# Nanobody variants against a Streptomyces YbjN domain-containing protein

Target, the YbjN domain-containing protein: MTTQVVSVEQQYRALLDGDGLTFSPTRPAPTGGFMVSLAGSERTFPVSRFTAEDLSGYIRDYAHRVTEESLFYGAWVDGGLVYLDLSVNVQDRAQAVAFGRLESQLAIFDVANCEVVSL

Starting nanobody (VHH), numbered sequentially along the chain: EVQLVESGGGLVQPGGSLRLSCAASGFTFEYYVMYWVRQAPGKGLEWVSEIRARTGTTKYADSVEGRFTISRDNAKNTLYLQMNSLRPEDTAVYYCAKREGHRFFPFGIFDSRGQGTLVTVSS

A model of the two together, with the target as the first chain:
């Protein structure tokens, strides 16, 4: 039986192959609601030096918080850097806006509509 | 500054072939998924094909699969679209685009694209 288990190695390869990633140890990536990034969670690496162990380390460092707060890991490449961060999926728009402001975010993301909502 | 310059468009008869090129500069080309979109007269943008950064894995819209081939030359920072068996409905302005590695938007308005090259398929 084949499960849809995505290993860190598979995530690392997908990221370097140009994917932006949103993932969780227990849940599929959200298809609705609003994604709100968490202040202070961002870590960056030069793409040329980014390894699967760097990704594993980030996942391990935040595993407790991700589980406790039901968060998602995020990873993407921009400007020659790998970005890793944490986000939360909030269903109610007003609550998402309020939370984004508490986390000092310039924007939140409307998943279903693929829209940036400026704060 | 990101620059994408498309070329190779022109007038061609149905059943003909064209090869589009896209010269890229201002970013590290080999790190990004690249893709082609097109806009037919009076229509919205239509995604045509994409090619992955490292593996070179390709995907195509149903309307072009089997007729078009996307490829890239990372050493030359160039994206290509080989278009065979062209049909009148392929008439459009073709744009190459750099997919932003955004964790929430697999395709969106943040993607950089060129000025386009016109392909006209007509008798």
């Amino acid at each position: 039986m084949t499960t849809q288990v995505v290993s860190v190695e598979q995530q690392y390869r997908a990221l370097l192959d140009g994917d932006g990633l949103t993932f969780s140890p227990t849940r599929p990536a959200p298809t609705g609601g609003f994604m709100v990034s968490l202040a202070g969670s961002e870590r960056t690496f030069p793409v040329s030096r980014f390894t699967a162990e760097d990704l594993s380390g980030y996942i391990r460092d935040y595993a407790h918080r991700v589980t406790e707060e039901s968060l998602f890991y995020g990873a993407w490449v921009d400007g020659g850097l790998v970005y890793l961060d944490l986000s939360v999926n909030v269903q109610d728009r007003a609550q998402a806006v309020a939370f984004g402001r508490l986390e000092s975010q310039l924007a939140i993301f409307d998943v279903a509509n693929c829209e940036v909502v400026s704060l | 500054e990101v620059q994408l310059v498309e070329s190779g468009g022109g007038l061609v008869q149905p059943g003909g072939s064209l090869r589009l090129s896209c010269a890229a500069s201002g970013f590290t080309f080999e790190y990004y998924v690249m893709y082609w979109v097109r806009q037919a007269p009076g229509k919205g943008l239509e995604w045509v094909s994409e090619i992955r950064a490292r593996t070179g894995t390709t995907k195509y819209a149903d309307s072009v699969e089997g007729r078009f081939t996307i490829s890239r030359d990372n050493a030359k920072n160039t994206l290509y679209l080989q278009m065979n068996s062209l049909r009148p409905e392929d008439t459009a302005v073709y744009y190459c685009a750099k997919r932003e590695g955004h964790r929430f938007f697999p395709f969106g308005i943040f993607d950089s694209r060129g000025q386009g090259t016109l392909v006209t398929v007509s008798s």

All structures and effects on binding described here came from computational prediction, not from measurement.

## R103P

Replacing Arg103 in the binder's CDR3 with proline lowered computed binding. The change removed a positive charge and restricted the backbone, but neither the starting parent nor the variant could be placed reliably on the target, so no contact explained the loss.

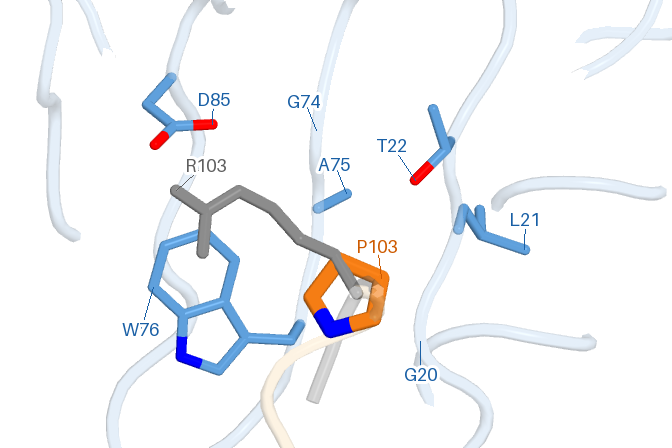
R103P, with the old side chain in gray, the new one in orange, and target residues including Thr22, Trp76 and Asp85 in blue. Each close-up shows one of several predicted models, with close polar atoms joined by dashes; the discussion ignores those that don't recur across predictions.

## V33T

Threonine in place of CDR1 Val33 was predicted to destabilize the complex. It kept valine's branched shape while trading a methyl for a hydroxyl. With both poses uncertain, the role of that added polarity was unclear.

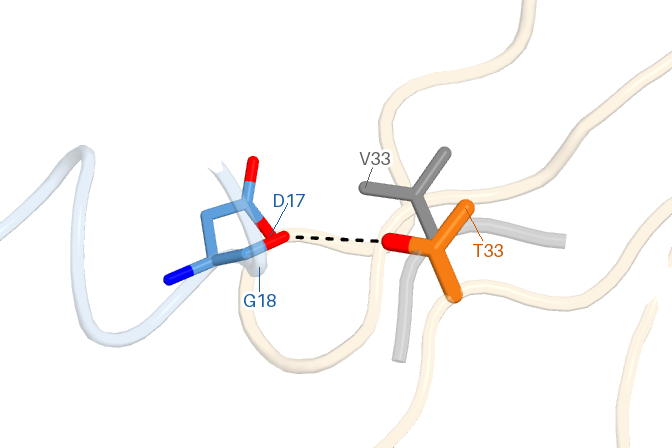
V33T beside target Asp17 and Gly18.

## R52Y

Computed binding went down when CDR2 Arg52 became tyrosine. Losing the positive charge may have mattered, although neither model was dependable enough to identify a partner for it.

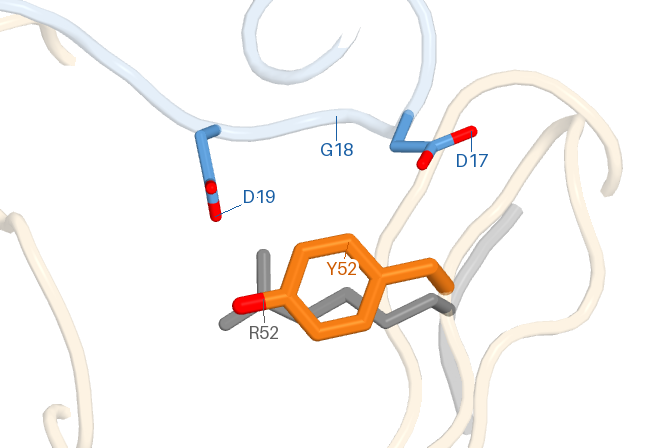
R52Y with target Asp17, Gly18 and Asp19.

## F104K

The change from Phe104 to lysine in CDR3 reduced computed binding. A flexible, charged chain may have been a poor substitute for a hydrophobic ring, but the binding geometry was unresolved before and after.

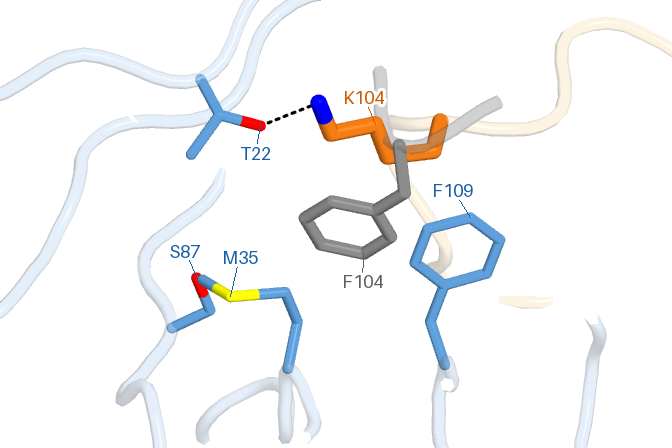
F104K with target Thr22, Met35, Ser87 and Phe109.

## H102Y

Exchanging CDR3 His102 for tyrosine gave a complex predicted to be less stable. The larger ring and its hydroxyl left the nanobody's placement as doubtful as the parent's.

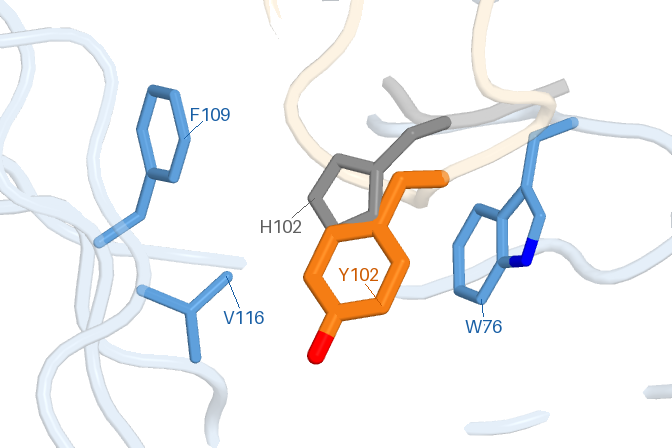
H102Y near target Trp76, Phe109 and Val116.

## H102F

Phenylalanine at the same position also sent computed binding down, again without a trustworthy pose. Both replacements enlarged the ring and removed its nitrogens, suggesting that histidine's size or polarity was preferred.

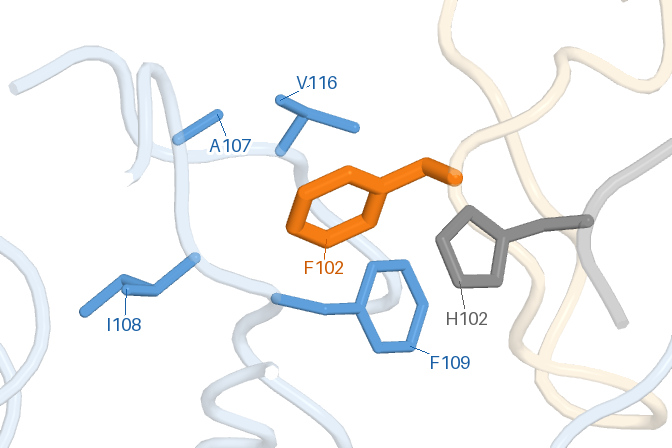
H102F in overlay, with target Ala107, Ile108, Phe109 and Val116.

## F105W

Enlarging CDR3 Phe105 to tryptophan was predicted to destabilize the complex. The extra aromatic surface did not settle the pose, leaving no reliable contacts to compare.

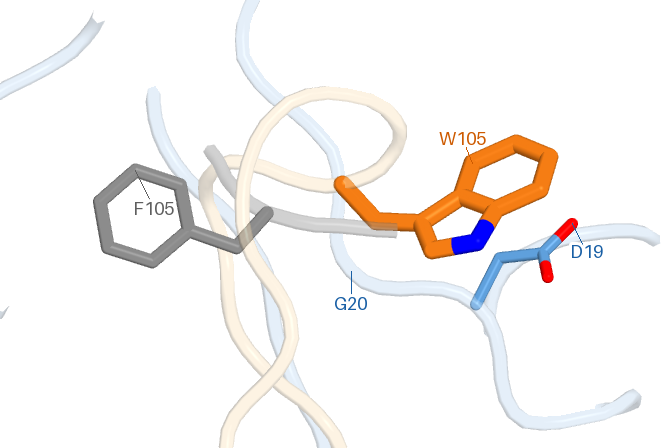
F105W in overlay, with target Asp19 and Gly20.

## R54N

With asparagine replacing CDR2 Arg54, computed binding fell. The side chain became shorter and neutral, but the uncertain models offered no structural explanation. The starting sequence remained the parent.

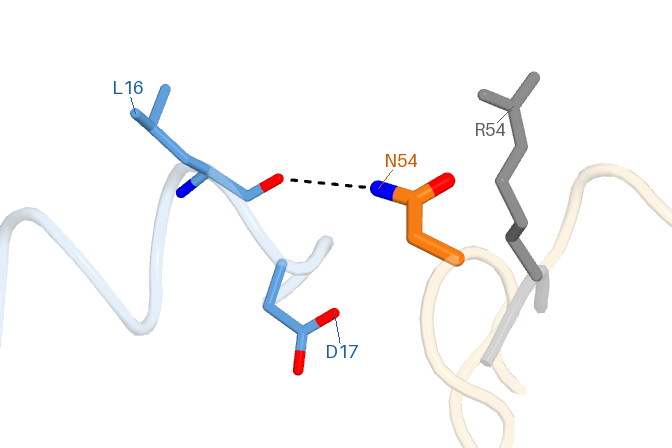
R54N in overlay, with target Leu16 and Asp17.

## G101P

Proline in place of CDR3 Gly101 raised computed binding, and this variant became the parent. The previously unplaced nanobody now adopted a well-defined pose, with Pro101 just grazing target Gly18, Asp19, Gly20, Trp76 and Val77.

Such light contact seemed unlikely to account for the gain alone. Glycine allows many backbone conformations and proline very few, so the change may have held CDR3 in a shape that suited the target.

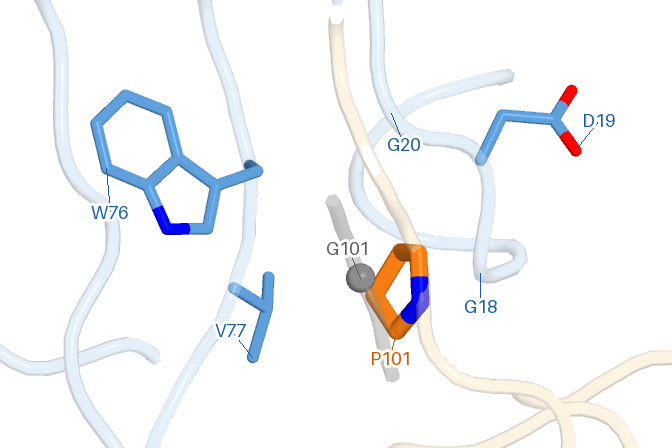
G101P with target Gly18, Asp19, Gly20, Trp76 and Val77.

## R54S

Shortening CDR2 Arg54 to serine was predicted to stabilize the complex, and the change was carried forward. Arginine had rested against Leu16 and Asp17 in a target helix, with a hydrogen bond from its backbone to Asp17. Serine kept that bond and the Asp17 packing but lost the Leu16 contact.

The contacts alone did not explain the gain, although arginine had formed no salt bridge and its long chain may have been costly to immobilize. Shortening was not a general rule: asparagine had fared worse than arginine, albeit in a parent lacking Pro101.

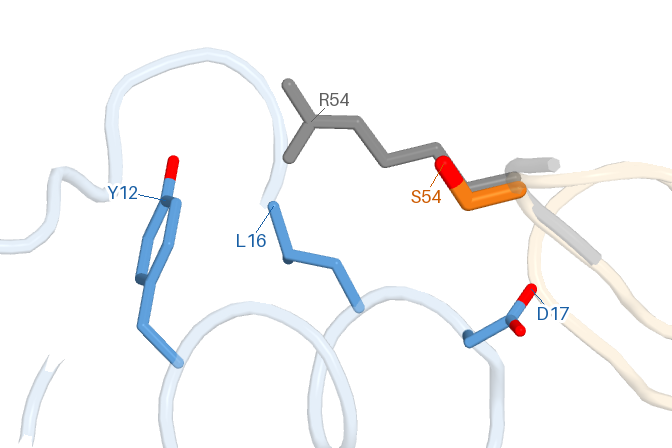
R54S beside target Tyr12, Leu16 and Asp17.

## R99K

Computed binding dropped sharply when CDR3 Arg99 became lysine. Arginine had formed a salt bridge with Asp19 in a target loop, whereas lysine scarcely reached that residue. Since the charge was unchanged, the interaction probably depended on the reach of arginine and the way its flat guanidinium group meets a carboxylate.

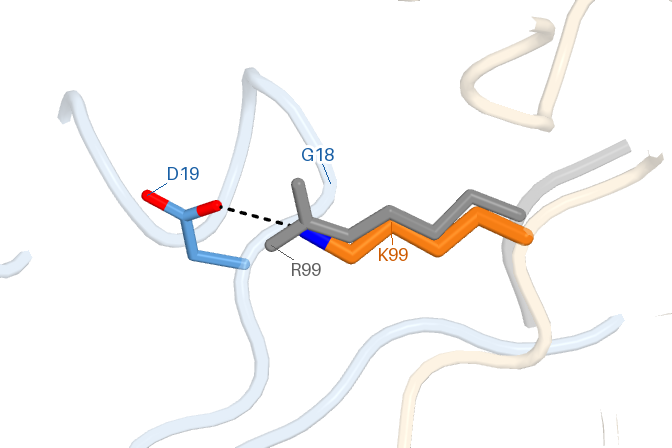
R99K with target Gly18 and Asp19.

## T55S

Changing CDR2 Thr55 to serine increased computed binding, giving a new parent that also carried Pro101 and Ser54. Serine preserved both the backbone and side-chain hydrogen bonds to target Asp17 while giving up threonine's packing against it. Elsewhere, binder Ser54 gained contact with target Leu16, and binder Phe110 lost contact with target Val116.

Removing the methyl group may have let CDR2 sit more comfortably against the helix while keeping the useful hydroxyl.

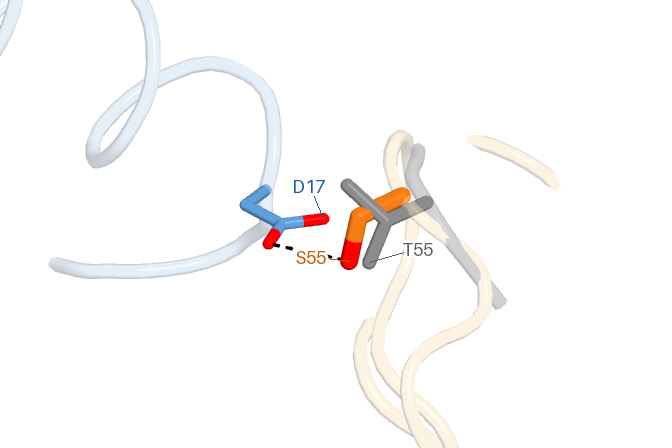
T55S beside target Asp17.

## F107V

Valine in place of CDR3 Phe107 was predicted to destabilize the complex. Neither residue touched the target consistently, and neighboring binder Pro106 actually gained packing against target Cys114. Direct contacts therefore did not explain the decline; the ring may have supported the loop's own structure.

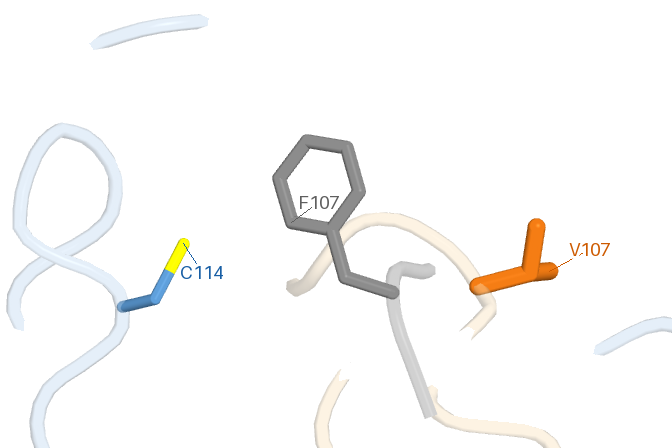
F107V with target Cys114.

## F104R

Substituting arginine for CDR3 Phe104 caused a large fall in computed binding. In the parent, the ring lay against Met35, Ser87 and Phe109 on the target's strands, whereas the variant could no longer be positioned reliably. That largely nonpolar patch probably offered little compensation for stripping water from a charged group.

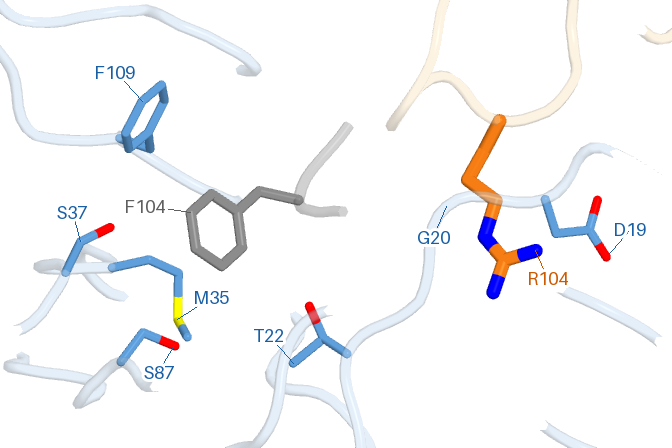
F104R in overlay, with target residues including Met35, Ser87 and Phe109.

## P101L

Leucine at CDR3 position 101 was predicted to destabilize the complex severely. Proline's glancing contacts with the target's Gly18 to Gly20 loop, Trp76 and Val77 gave way to an unresolved pose. Since neither glycine nor leucine supported a definite placement, proline's backbone constraint seemed more important than simply having a hydrophobic side chain.

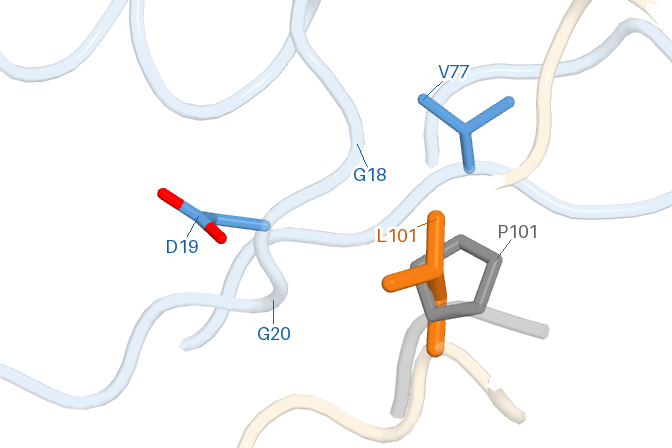
P101L near target Gly18, Asp19, Gly20 and Val77.

## F104I

Computed binding went down steeply with isoleucine replacing CDR3 Phe104. The parent's fit against target Met35, Ser87 and Phe109 was replaced by an uncertain pose, even though the side chain stayed nonpolar. Together with the lysine and arginine variants, this suggested that the patch favored a flat aromatic ring.

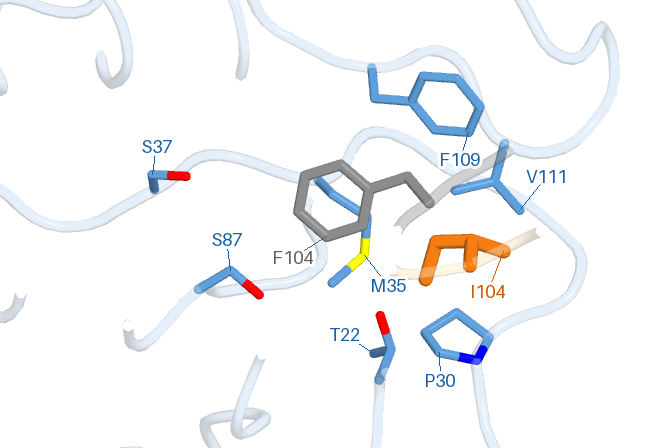
F104I with target residues including Met35, Ser87, Phe109 and Val111.

## F105M

Turning CDR3 Phe105 into methionine lowered computed binding, so the parent was kept. Phenylalanine had spanned target Phe109, Cys114, Glu115 and Val116, while methionine retained only Phe109. The narrow chain apparently covered less of this strand surface, though the earlier tryptophan variant suggested that more bulk was not automatically helpful.

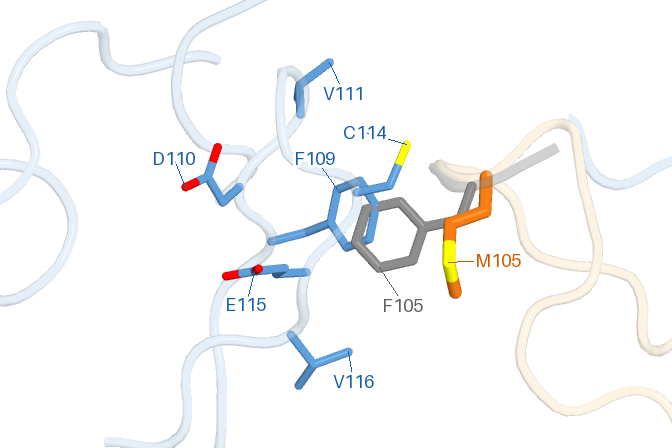
F105M with target residues including Phe109, Cys114, Glu115 and Val116.

## G101P, R54S and T55S together

The best design carried these three changes. Its computed binding was far above that of the start, and its interface was predicted with confidence.

Final sequence: EVQLVESGGGLVQPGGSLRLSCAASGFTFEYYVMYWVRQAPGKGLEWVSEIRASSGTTKYADSVEGRFTISRDNAKNTLYLQMNSLRPEDTAVYYCAKREPHRFFPFGIFDSRGQGTLVTVSS

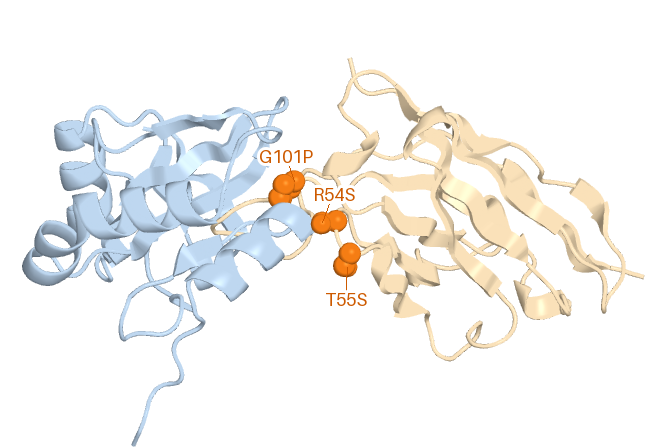
The whole final complex, with the target in pale blue, the binder in pale orange and the side chains that differ from the start as orange spheres.

## What the predictions favored

Around the target's acidic Asp17 and Asp19, the predictions favored arginines for salt bridges and small residues for close hydrogen bonding. Binder Arg52 paired with both aspartates, and Arg99 had bridged to Asp19 where lysine could not. The backbones of binder Ala53, Ser54 and Ser55 all hydrogen-bonded to Asp17, as did the Ser55 hydroxyl. In CDR1, Val33 lay against target Gly18, Tyr31 met target Val47 and Gly80, and Tyr32 bonded to the backbone of target Gly79.

On the target's strands, the models favored rings of particular size and shape. Binder His102, Phe104 and Phe105 gathered around target Phe109, with Phe104 extending to Met35 and Ser87, and Phe105 to Cys114 through Val116. Binder Arg103 supplied a long, positive side chain that lay against target Gly74 and Trp76, hydrogen-bonded to Ser37 and formed a salt bridge with Asp85. Binder Pro101 and Phe107 were preferred despite little direct contact, probably because they shaped CDR3.

For predicted binding, the changes most worth avoiding were lysine at binder position 99, loss of proline at 101, and a charged or branched aliphatic replacement for the ring at 104.